The surface that this binder covers is made of short helices and the loops around them, where exposed leucines, prolines and aromatic rings lie among charged side chains. It belongs to a helix-hairpin-helix domain-containing protein from Phenylobacterium, and the binder is an antibody Fv.

Target sequence: MVDLNSASLDELQTLPGVDLRTAYDLLLWRPYLTWDEVGFVPGFDGPRVTELQSAGAAVGLPREPSWLVAERREA

Starting design: VH: QVQLVQSGAEVKKPGASVKVSCKAFGYSLLYLYIHWVRQAPGQGLEWVGWIYTSSGNTNYAQKFQGRVTMTRDTSISTAYMELSRLRSDDTAVYYCARTYSSLLTPHIWGQGTMVTVSS VL: DIQMTQSPSSVSASVGDRVTIACRASESVDDDLNWYQQRPGKAPQLLIYAASMLLSGVPSRFSGSGSGTDFTLTINSLQPEDFATYYCQQNYETPFTFGGGTKLEIK

Backbone model:
């Protein structure tokens, strides 16, 4: 399971069709509170979003800001 | 589809206050930062500060400390910037912009709000 | 505060030219350097983040390079729509300061 709000750049890249550039786009458009909001990311139309869901991606609760600062330093 | 829409232009006298709003459309105003950036006519961009929308915590540039107040009302997906004791050199377009983290780059901007301070 | 020095302040070029804009930070900002395009009367638009990462939807003729204190924005094969002012910004530490801008004018 890859959570779109908390997964690392490496974890995001395990999703079908997600390279480093696409993983950064997913990071920039966080947070996602619904699957519809994932559709705001450039290149993520309905079929693309459905593909992510089928591959086991999830939209979990967003994390606290201090965790987000730590993620940036790891990336 | 994802937008930040700001309140209309304001004309103020020196010594007054102004409160600019920034309403989010297409997403919830939660778990993200709203930055405020201003631009005086013919001049460059100047960062004013940010507010974290879930907690209300703020960080202001030192030159605005004591005159700026950033708030939000998450129930209507709106952030606010209030600047008090206005001076003529506060005349500028004020922009809001969002990021997921305080250290990430803003990529969604409001259209700007012109604030004119004249005697 | 980290000061951002941008050069040149303006440049005049023809369609098809290669244009280079420089940005220097007063102290290291690692890769935390962004480039924005601002057209007259519009809000700034992000072109490049993390010094070299091109935002999706931005034309590939734009590129960024550098790290630490010295950064460059390059526009290959200048197009009429590239007529705008360009700003660098560091987001290494608050206040997140901007460069003074470079106005690109097409001959």
């Amino acid at each position: 399971m890859v959570d779109l709000n908390s997964a690392s750049l490496d974890e995001l890249q395990t999703l079908p069709g997600v390279d480093l550039r696409t993983a950064y786009d997913l990071l920039l458009w966080r947070p996602y509170l619904t699957w519809d909001e994932v559709g705001f990311v450039p290149g993520f139309d309905g079929p693309r979003v459905t593909e992510l869901q089928s591959a086991g991606a999830a939209v979990g609760l967003p994390r606290e800001p201090s965790w987000l600062v730590a993620e940036r330093r790891e990336a | 589809q994802v937008q930040l829409v700001q309140s209309g232009a304001e004309v103020k006298k020196p010594g007054a206050s102004v409160k600019v709003s920034c309403k989010a459309f297409g997403y919830s105003l939660l778990y993200l930062y709203i930055h405020w950036v201003r631009q005086a006519p013919g001049q460059g961009l100047e960062w004013v500060g940010w507010i974290y929308t879930s907690s209300g915590n703020t960080n202001y540039a030192q030159k605005f400390q004591g005159r700026v107040t950033m708030t939000r009302d998450t129930s209507i997906s709106t952030a606010y910037m209030e600047l008090s004791r206005l001076r003529s050199d506060d005349t500028a377009v004020y922009y809001c912009a969002r990021t997921y983290s305080s250290l990430l780059t803003p990529h969604i901007w409001g259209q700007g709000t012109m604030v004119t301070v004249s005697s | 505060d980290i000061q951002m020095t941008q050069s040149p302040s303006s440049v005049s070029a023809s369609v098809g030219d290669r244009v280079t804009i420089a940005c220097r930070a007063s102290e290291s900002v690692d890769d935390d350097l962004n480039w924005y395009q601002q057209r007259p009367g519009k809000a700034p638009q992000l072109l490049i983040y993390a010094a070299s990462m091109l935002l999706s939807g931005v034309p590939s003729r734009f590129s960024g390079s550098g790290s630490g204190t010295d950064f460059t924005l390059t526009i290959n094969s200048l197009q009429p729509e590239d007529f705008a002012t360009y700003y660098c910004q560091q987001n290494y530490e608050t206040p997140f300061t901007f460069g003074g801008g470079t106005k690109l004018e097409i001959k």

Every structure and outcome here reflects how a structure prediction model sees the interface, and none comes from an experiment. Numbering is sequential along each chain, with no antibody numbering scheme. Binder residues are marked VH or VL, and unmarked residues belong to the target. Each design is built from the template, the best design so far, and compared with it.

At the start, VH covers the target's Leu27 to Pro31 stretch, along with Leu33, Phe40, Pro62 and Pro65. VL meets the helix bearing Tyr24 and Leu28 and forms a salt bridge with Arg72.

What happens when VH Y100A and VH L103Y are made together in CDR-H3? The prediction puts the design about level with the template, which stays. VH Tyr100 lies against Arg30 and Pro31 and hydrogen-bonds to the Asn5 backbone, whereas alanine keeps only the Arg30 contact. VH Tyr103 adds Ala75 to the leucine's contact with Arg72, and CDR-H2 gains hydrogen bonds to Glu64. Gains and losses may cancel.

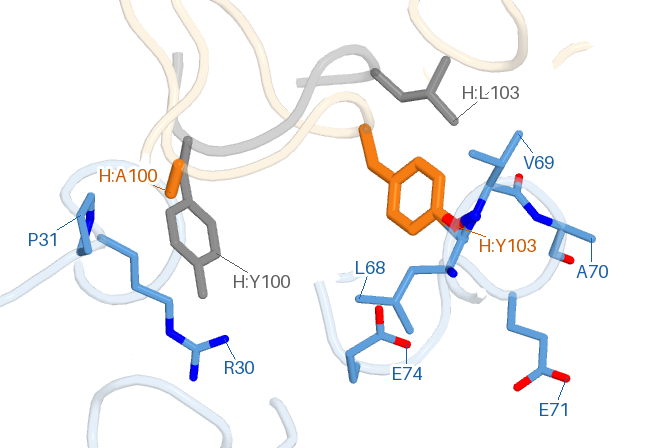
VH Y100A and VH L103Y, with old side chains gray, new ones orange and target residues, including Arg30, Pro31 and Glu71, blue. Throughout, dashed lines are the polar contacts of just the one model drawn; a bond that most other predictions lack is treated as absent in the text.

How does VH L29F in CDR-H1 fare alongside VL L55K in CDR-L2? This design comes out far ahead in the prediction and becomes the template. VL Leu55 only grazes Asp25 and Leu28, while the lysine settles against Leu28. VH position 29 has no lasting target contact with either side chain, but nearby VH Tyr27 gains hydrogen bonds to the backbone of Trp29 and Pro31, and VH Ser28 meets Leu33. The phenylalanine may reshape its loop, though neither replacement can be credited alone.

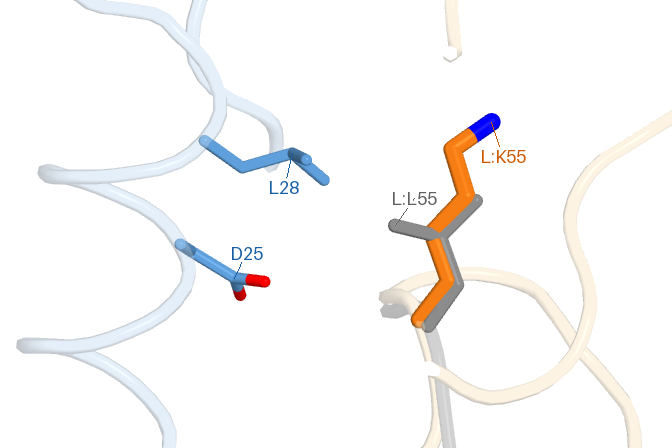
VL L55K beside target Asp25 and Leu28.

What follows from pairing VH I108N in CDR-H3 with VL E27R in CDR-L1? The pair comes out behind and is dropped. VH Ile108 rests on Trp29, a contact the polar asparagine does not hold, and both hydrogen bonds from VH Tyr27 disappear. VL position 27 makes no steady contact before or after, so lost hydrophobic cover on Trp29 is the likelier cause.

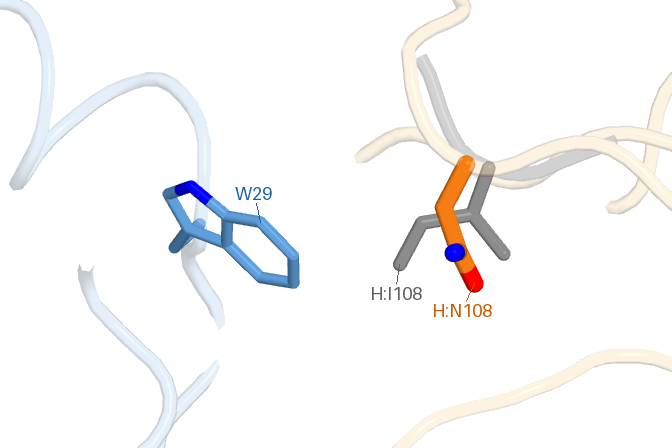
VH I108N beside target Trp29.

Where does VH Y100K leave the design? Far behind the template in the prediction. The template's tyrosine lies across Arg30, Pro31 and Pro62, and with lysine the model cannot place the binder reliably. A positive charge next to Arg30 is a plausible reason.

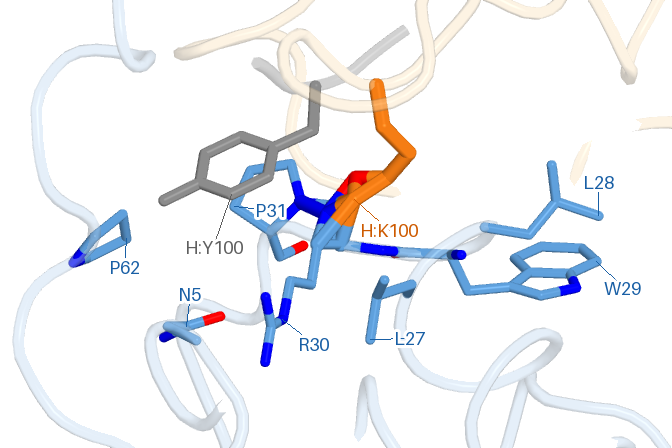
VH Y100K among target residues including Arg30, Pro31 and Pro62.

How does VH L103F, in the middle of CDR-H3, compare? It comes out behind, so leucine stays. In this template the leucine touches Leu27 and Leu28, while phenylalanine touches Leu27 and Arg72. Hydrogen bonds from VH Ser102 to Arg30 and from VL Tyr49 to the Asp25 backbone also go. A branched aliphatic side chain may fit the two target leucines better than a broad ring does.

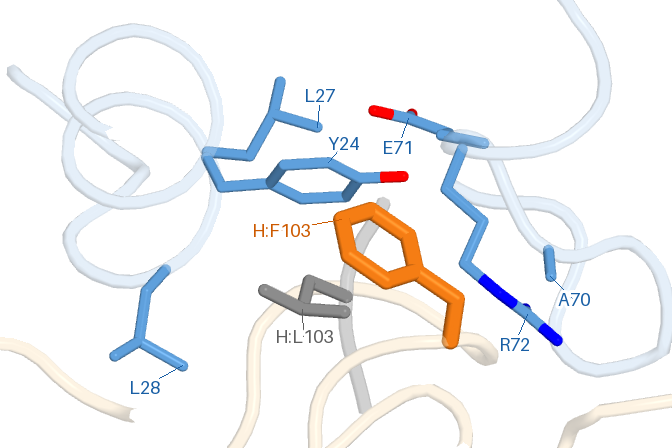
VH L103F with target residues including Leu27, Leu28 and Arg72.

What do VH H107I in CDR-H3 and VL Y92I in CDR-L3 do together? They put the design behind in the prediction, and neither is kept. Like the histidine, VH Ile107 sits against Leu28 and Trp29, but its side chain cannot hydrogen-bond to the Leu28 backbone. VL Tyr92 both leans on Arg72 and hydrogen-bonds to it, whereas isoleucine scarcely reaches it. Either loss could contribute.

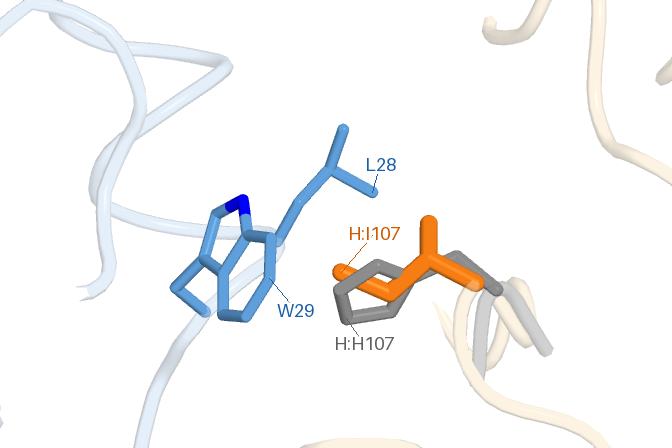
VH H107I beside target Leu28 and Trp29.

What is the effect of VH Y31K in CDR-H1? The design comes out far behind, and the template stands. VH Tyr31 covers Leu33 and Pro62, while the lysine version yields no trustworthy arrangement of the complex. That nonpolar patch probably suits a ring better than a flexible, charged chain.

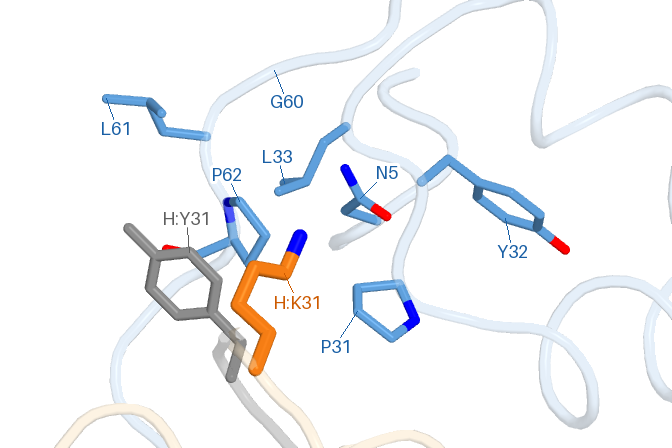
VH Y31K laid onto the template's pose, near target Pro31, Leu33 and Pro62.

How does the prediction treat VH H107K? It places the design far behind, so histidine remains. The histidine offers a flat face to Leu28 and Trp29 as well as its hydrogen bond to the backbone. With lysine there is no dependable pose to inspect, but a charge pressed against these hydrophobic residues is likely to be costly.

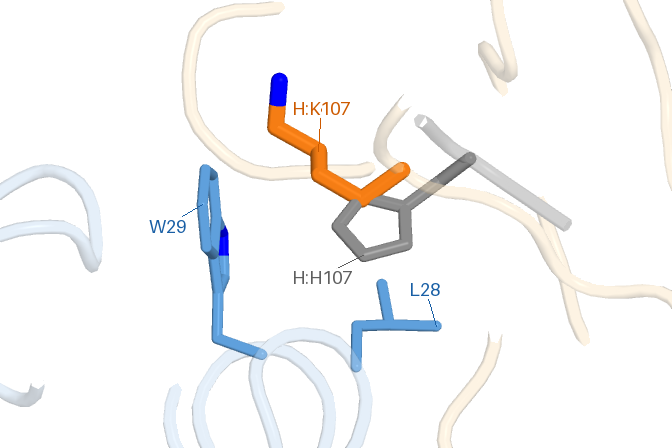
VH H107K beside target Leu28 and Trp29.

What about VH R98W, at the base of CDR-H3? This replacement comes out far behind and is discarded. The arginine donates a hydrogen bond to the Arg30 backbone, whereas tryptophan finds no stable contact. VH Tyr100 also loses Pro62, and VH Ser102 loses its bond to Arg30, suggesting that the bulky ring disturbs the rest of the loop.

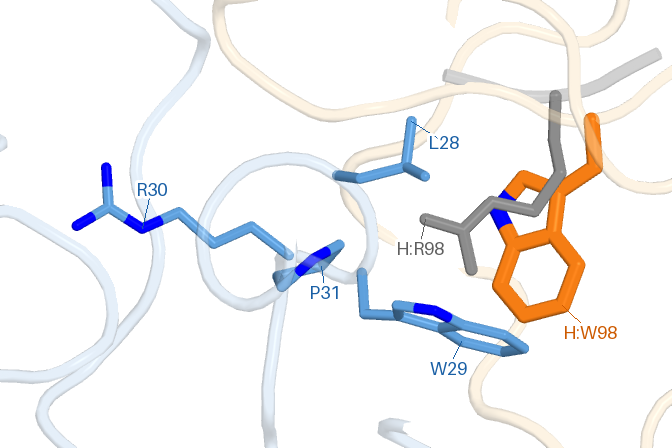
VH R98W with target Leu28, Trp29, Arg30 and Pro31.

What does VH H107I do on its own? It lands far behind in the prediction, leaving the template unchanged. Contact with Leu28 and Trp29 survives, but the bond to the Leu28 backbone goes, as do those from VH Tyr52 to Glu64 and VH Ser102 to Arg30. Hydrophobic contact alone appears insufficient here. The contacts do not explain why the setback is smaller when VL Y92I is also present.

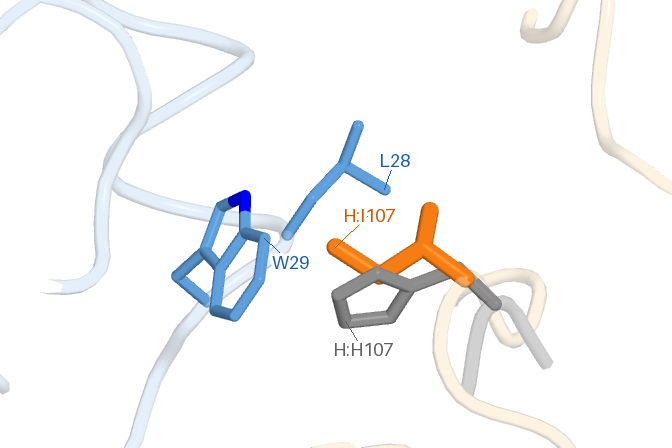
VH H107I with target Leu28 and Trp29.

How does the design respond to VH Y31H? It comes out far behind, and tyrosine is retained. Histidine still touches Leu33 and Pro62 and even adds Pro31, but VH Tyr27 loses its bonds to the target backbone and VH Tyr52 its bond to Glu64. Taken with the lysine result, this suggests that the site prefers a larger, less polar ring.

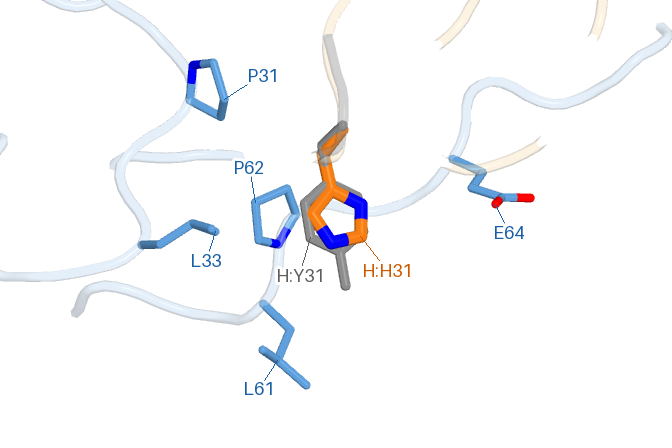
VH Y31H near target Pro31, Leu33, Pro62 and Glu64.

What comes of VH T99S, near the start of CDR-H3? The design comes out ahead in the prediction and is the new template. Neither threonine nor serine holds a target contact. Further along the loop, VH Ser102 gains Leu27 and VH Leu103 gains Tyr24, while VL Lys55 lets go of Leu28. Removing a methyl group may allow the loop to settle differently.

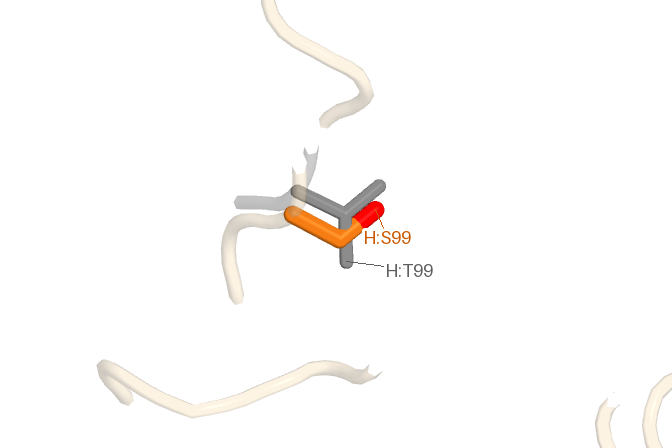
VH T99S, with no target residue close enough to be drawn.

Where does VH S102W, also in CDR-H3, place the design? Far behind the template, which is kept. The serine fits against Leu27 and hydrogen-bonds to Arg30. Tryptophan does neither and only brushes Arg30, Arg63 and Pro65, while VH Tyr33 loses Pro65. The space seems too tight for so large a ring.

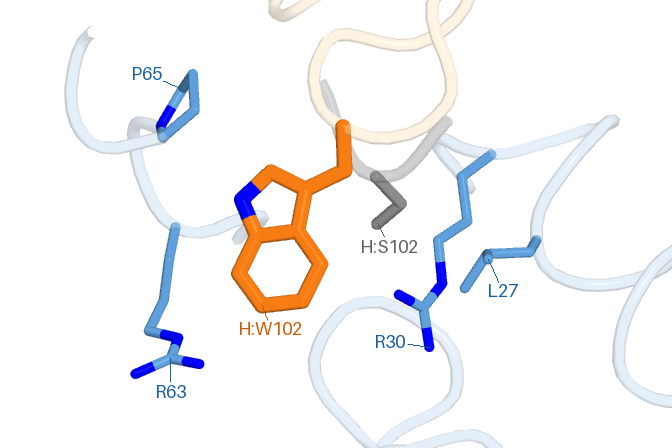
VH S102W with target Leu27, Arg30, Arg63 and Pro65.

What results from VH S102Q together with VL S56Q in CDR-L2? The prediction has the pair far behind, and both serines stay. VH Gln102 preserves the hydrogen bond to Arg30 but loses Leu27, while VL Gln56 touches Pro42 as the serine does. This fits a need for a small residue at VH position 102, although the VL replacement may share the blame.

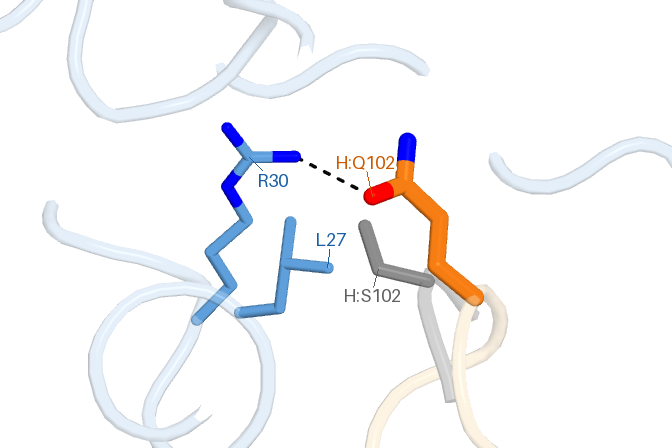
VH S102Q beside target Leu27 and Arg30.

How does VH Y100G fare? It comes out ahead in the prediction and is carried forward. The tyrosine's contacts with Arg30, Pro31 and Pro62 give way to glancing ones with Leu28, Arg30 and Pro31, and VH His107 loses its bond to Leu28. However, VH Ser101 gains a backbone-to-backbone hydrogen bond with Arg30. Glycine's flexibility may let the main chain approach the target in a way that alanine and lysine, tried in earlier templates, do not.

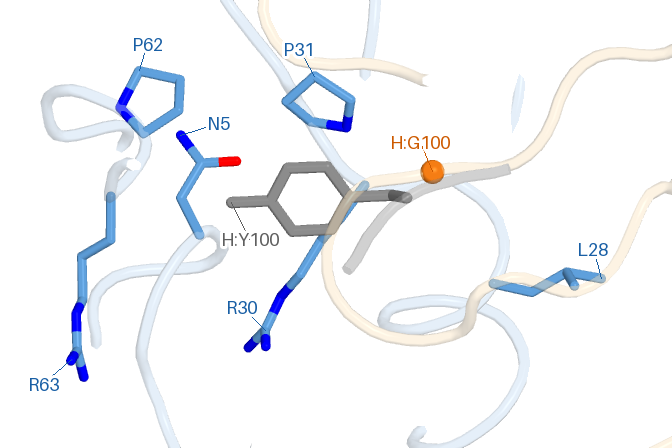
VH Y100G among target residues including Leu28, Arg30, Pro31 and Pro62.

What does VL T94L in CDR-L3 bring? The design comes out roughly even, so the template holds. Threonine has no consistent target contact, and leucine reaches Trp67. The pairing is chemically reasonable, yet the added contact brings no clear predicted benefit.

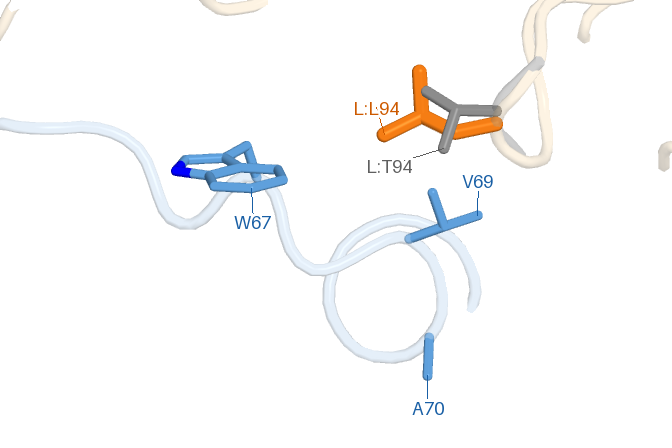
VL T94L near target Trp67, Val69 and Ala70.

The best design overall carries VH L29F, VH T99S, VH Y100G and VL L55K. It comes out far ahead of the starting design, with a confidently predicted interface.

Final design: VH: QVQLVQSGAEVKKPGASVKVSCKAFGYSFLYLYIHWVRQAPGQGLEWVGWIYTSSGNTNYAQKFQGRVTMTRDTSISTAYMELSRLRSDDTAVYYCARSGSSLLTPHIWGQGTMVTVSS VL: DIQMTQSPSSVSASVGDRVTIACRASESVDDDLNWYQQRPGKAPQLLIYAASMLKSGVPSRFSGSGSGTDFTLTINSLQPEDFATYYCQQNYETPFTFGGGTKLEIK

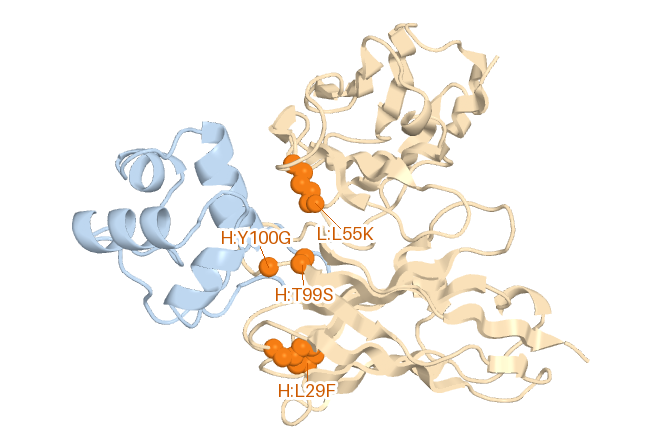
The whole final complex, with the target pale blue, the binder pale orange and side chains that differ from the start as orange spheres.

Against this target, the predictions favor a binder that covers the hydrophobic run of Tyr24, Leu27, Leu28 and Trp29 while hydrogen-bonding to the neighboring backbone. The cover comes from aliphatic VH Leu103 and VH Ile108 and the rings of VH His107 and VL Tyr49. In the final model, VH Arg98 bonds to the Trp29 backbone and VH Ser101 to that of Arg30. On one flank, a tyrosine at VH position 31 suits Pro31, Leu33 and Pro62. Elsewhere, VH Trp50, VH Leu104 and VL Phe96 gather around Trp67, and VL Asp32 pairs with Arg73.

The predictions also favor small residues within CDR-H3, namely serine at VH positions 99 and 102 and glycine at 100, along with the combination of VH Phe29 and VL Lys55. They disfavor lysine at VH positions 31, 100 and 107, and bulky rings at VH positions 98, 102 and 103. They likewise count against histidine at VH position 31 and isoleucine at VH position 107, which keep the local packing but lose hydrogen bonds around it.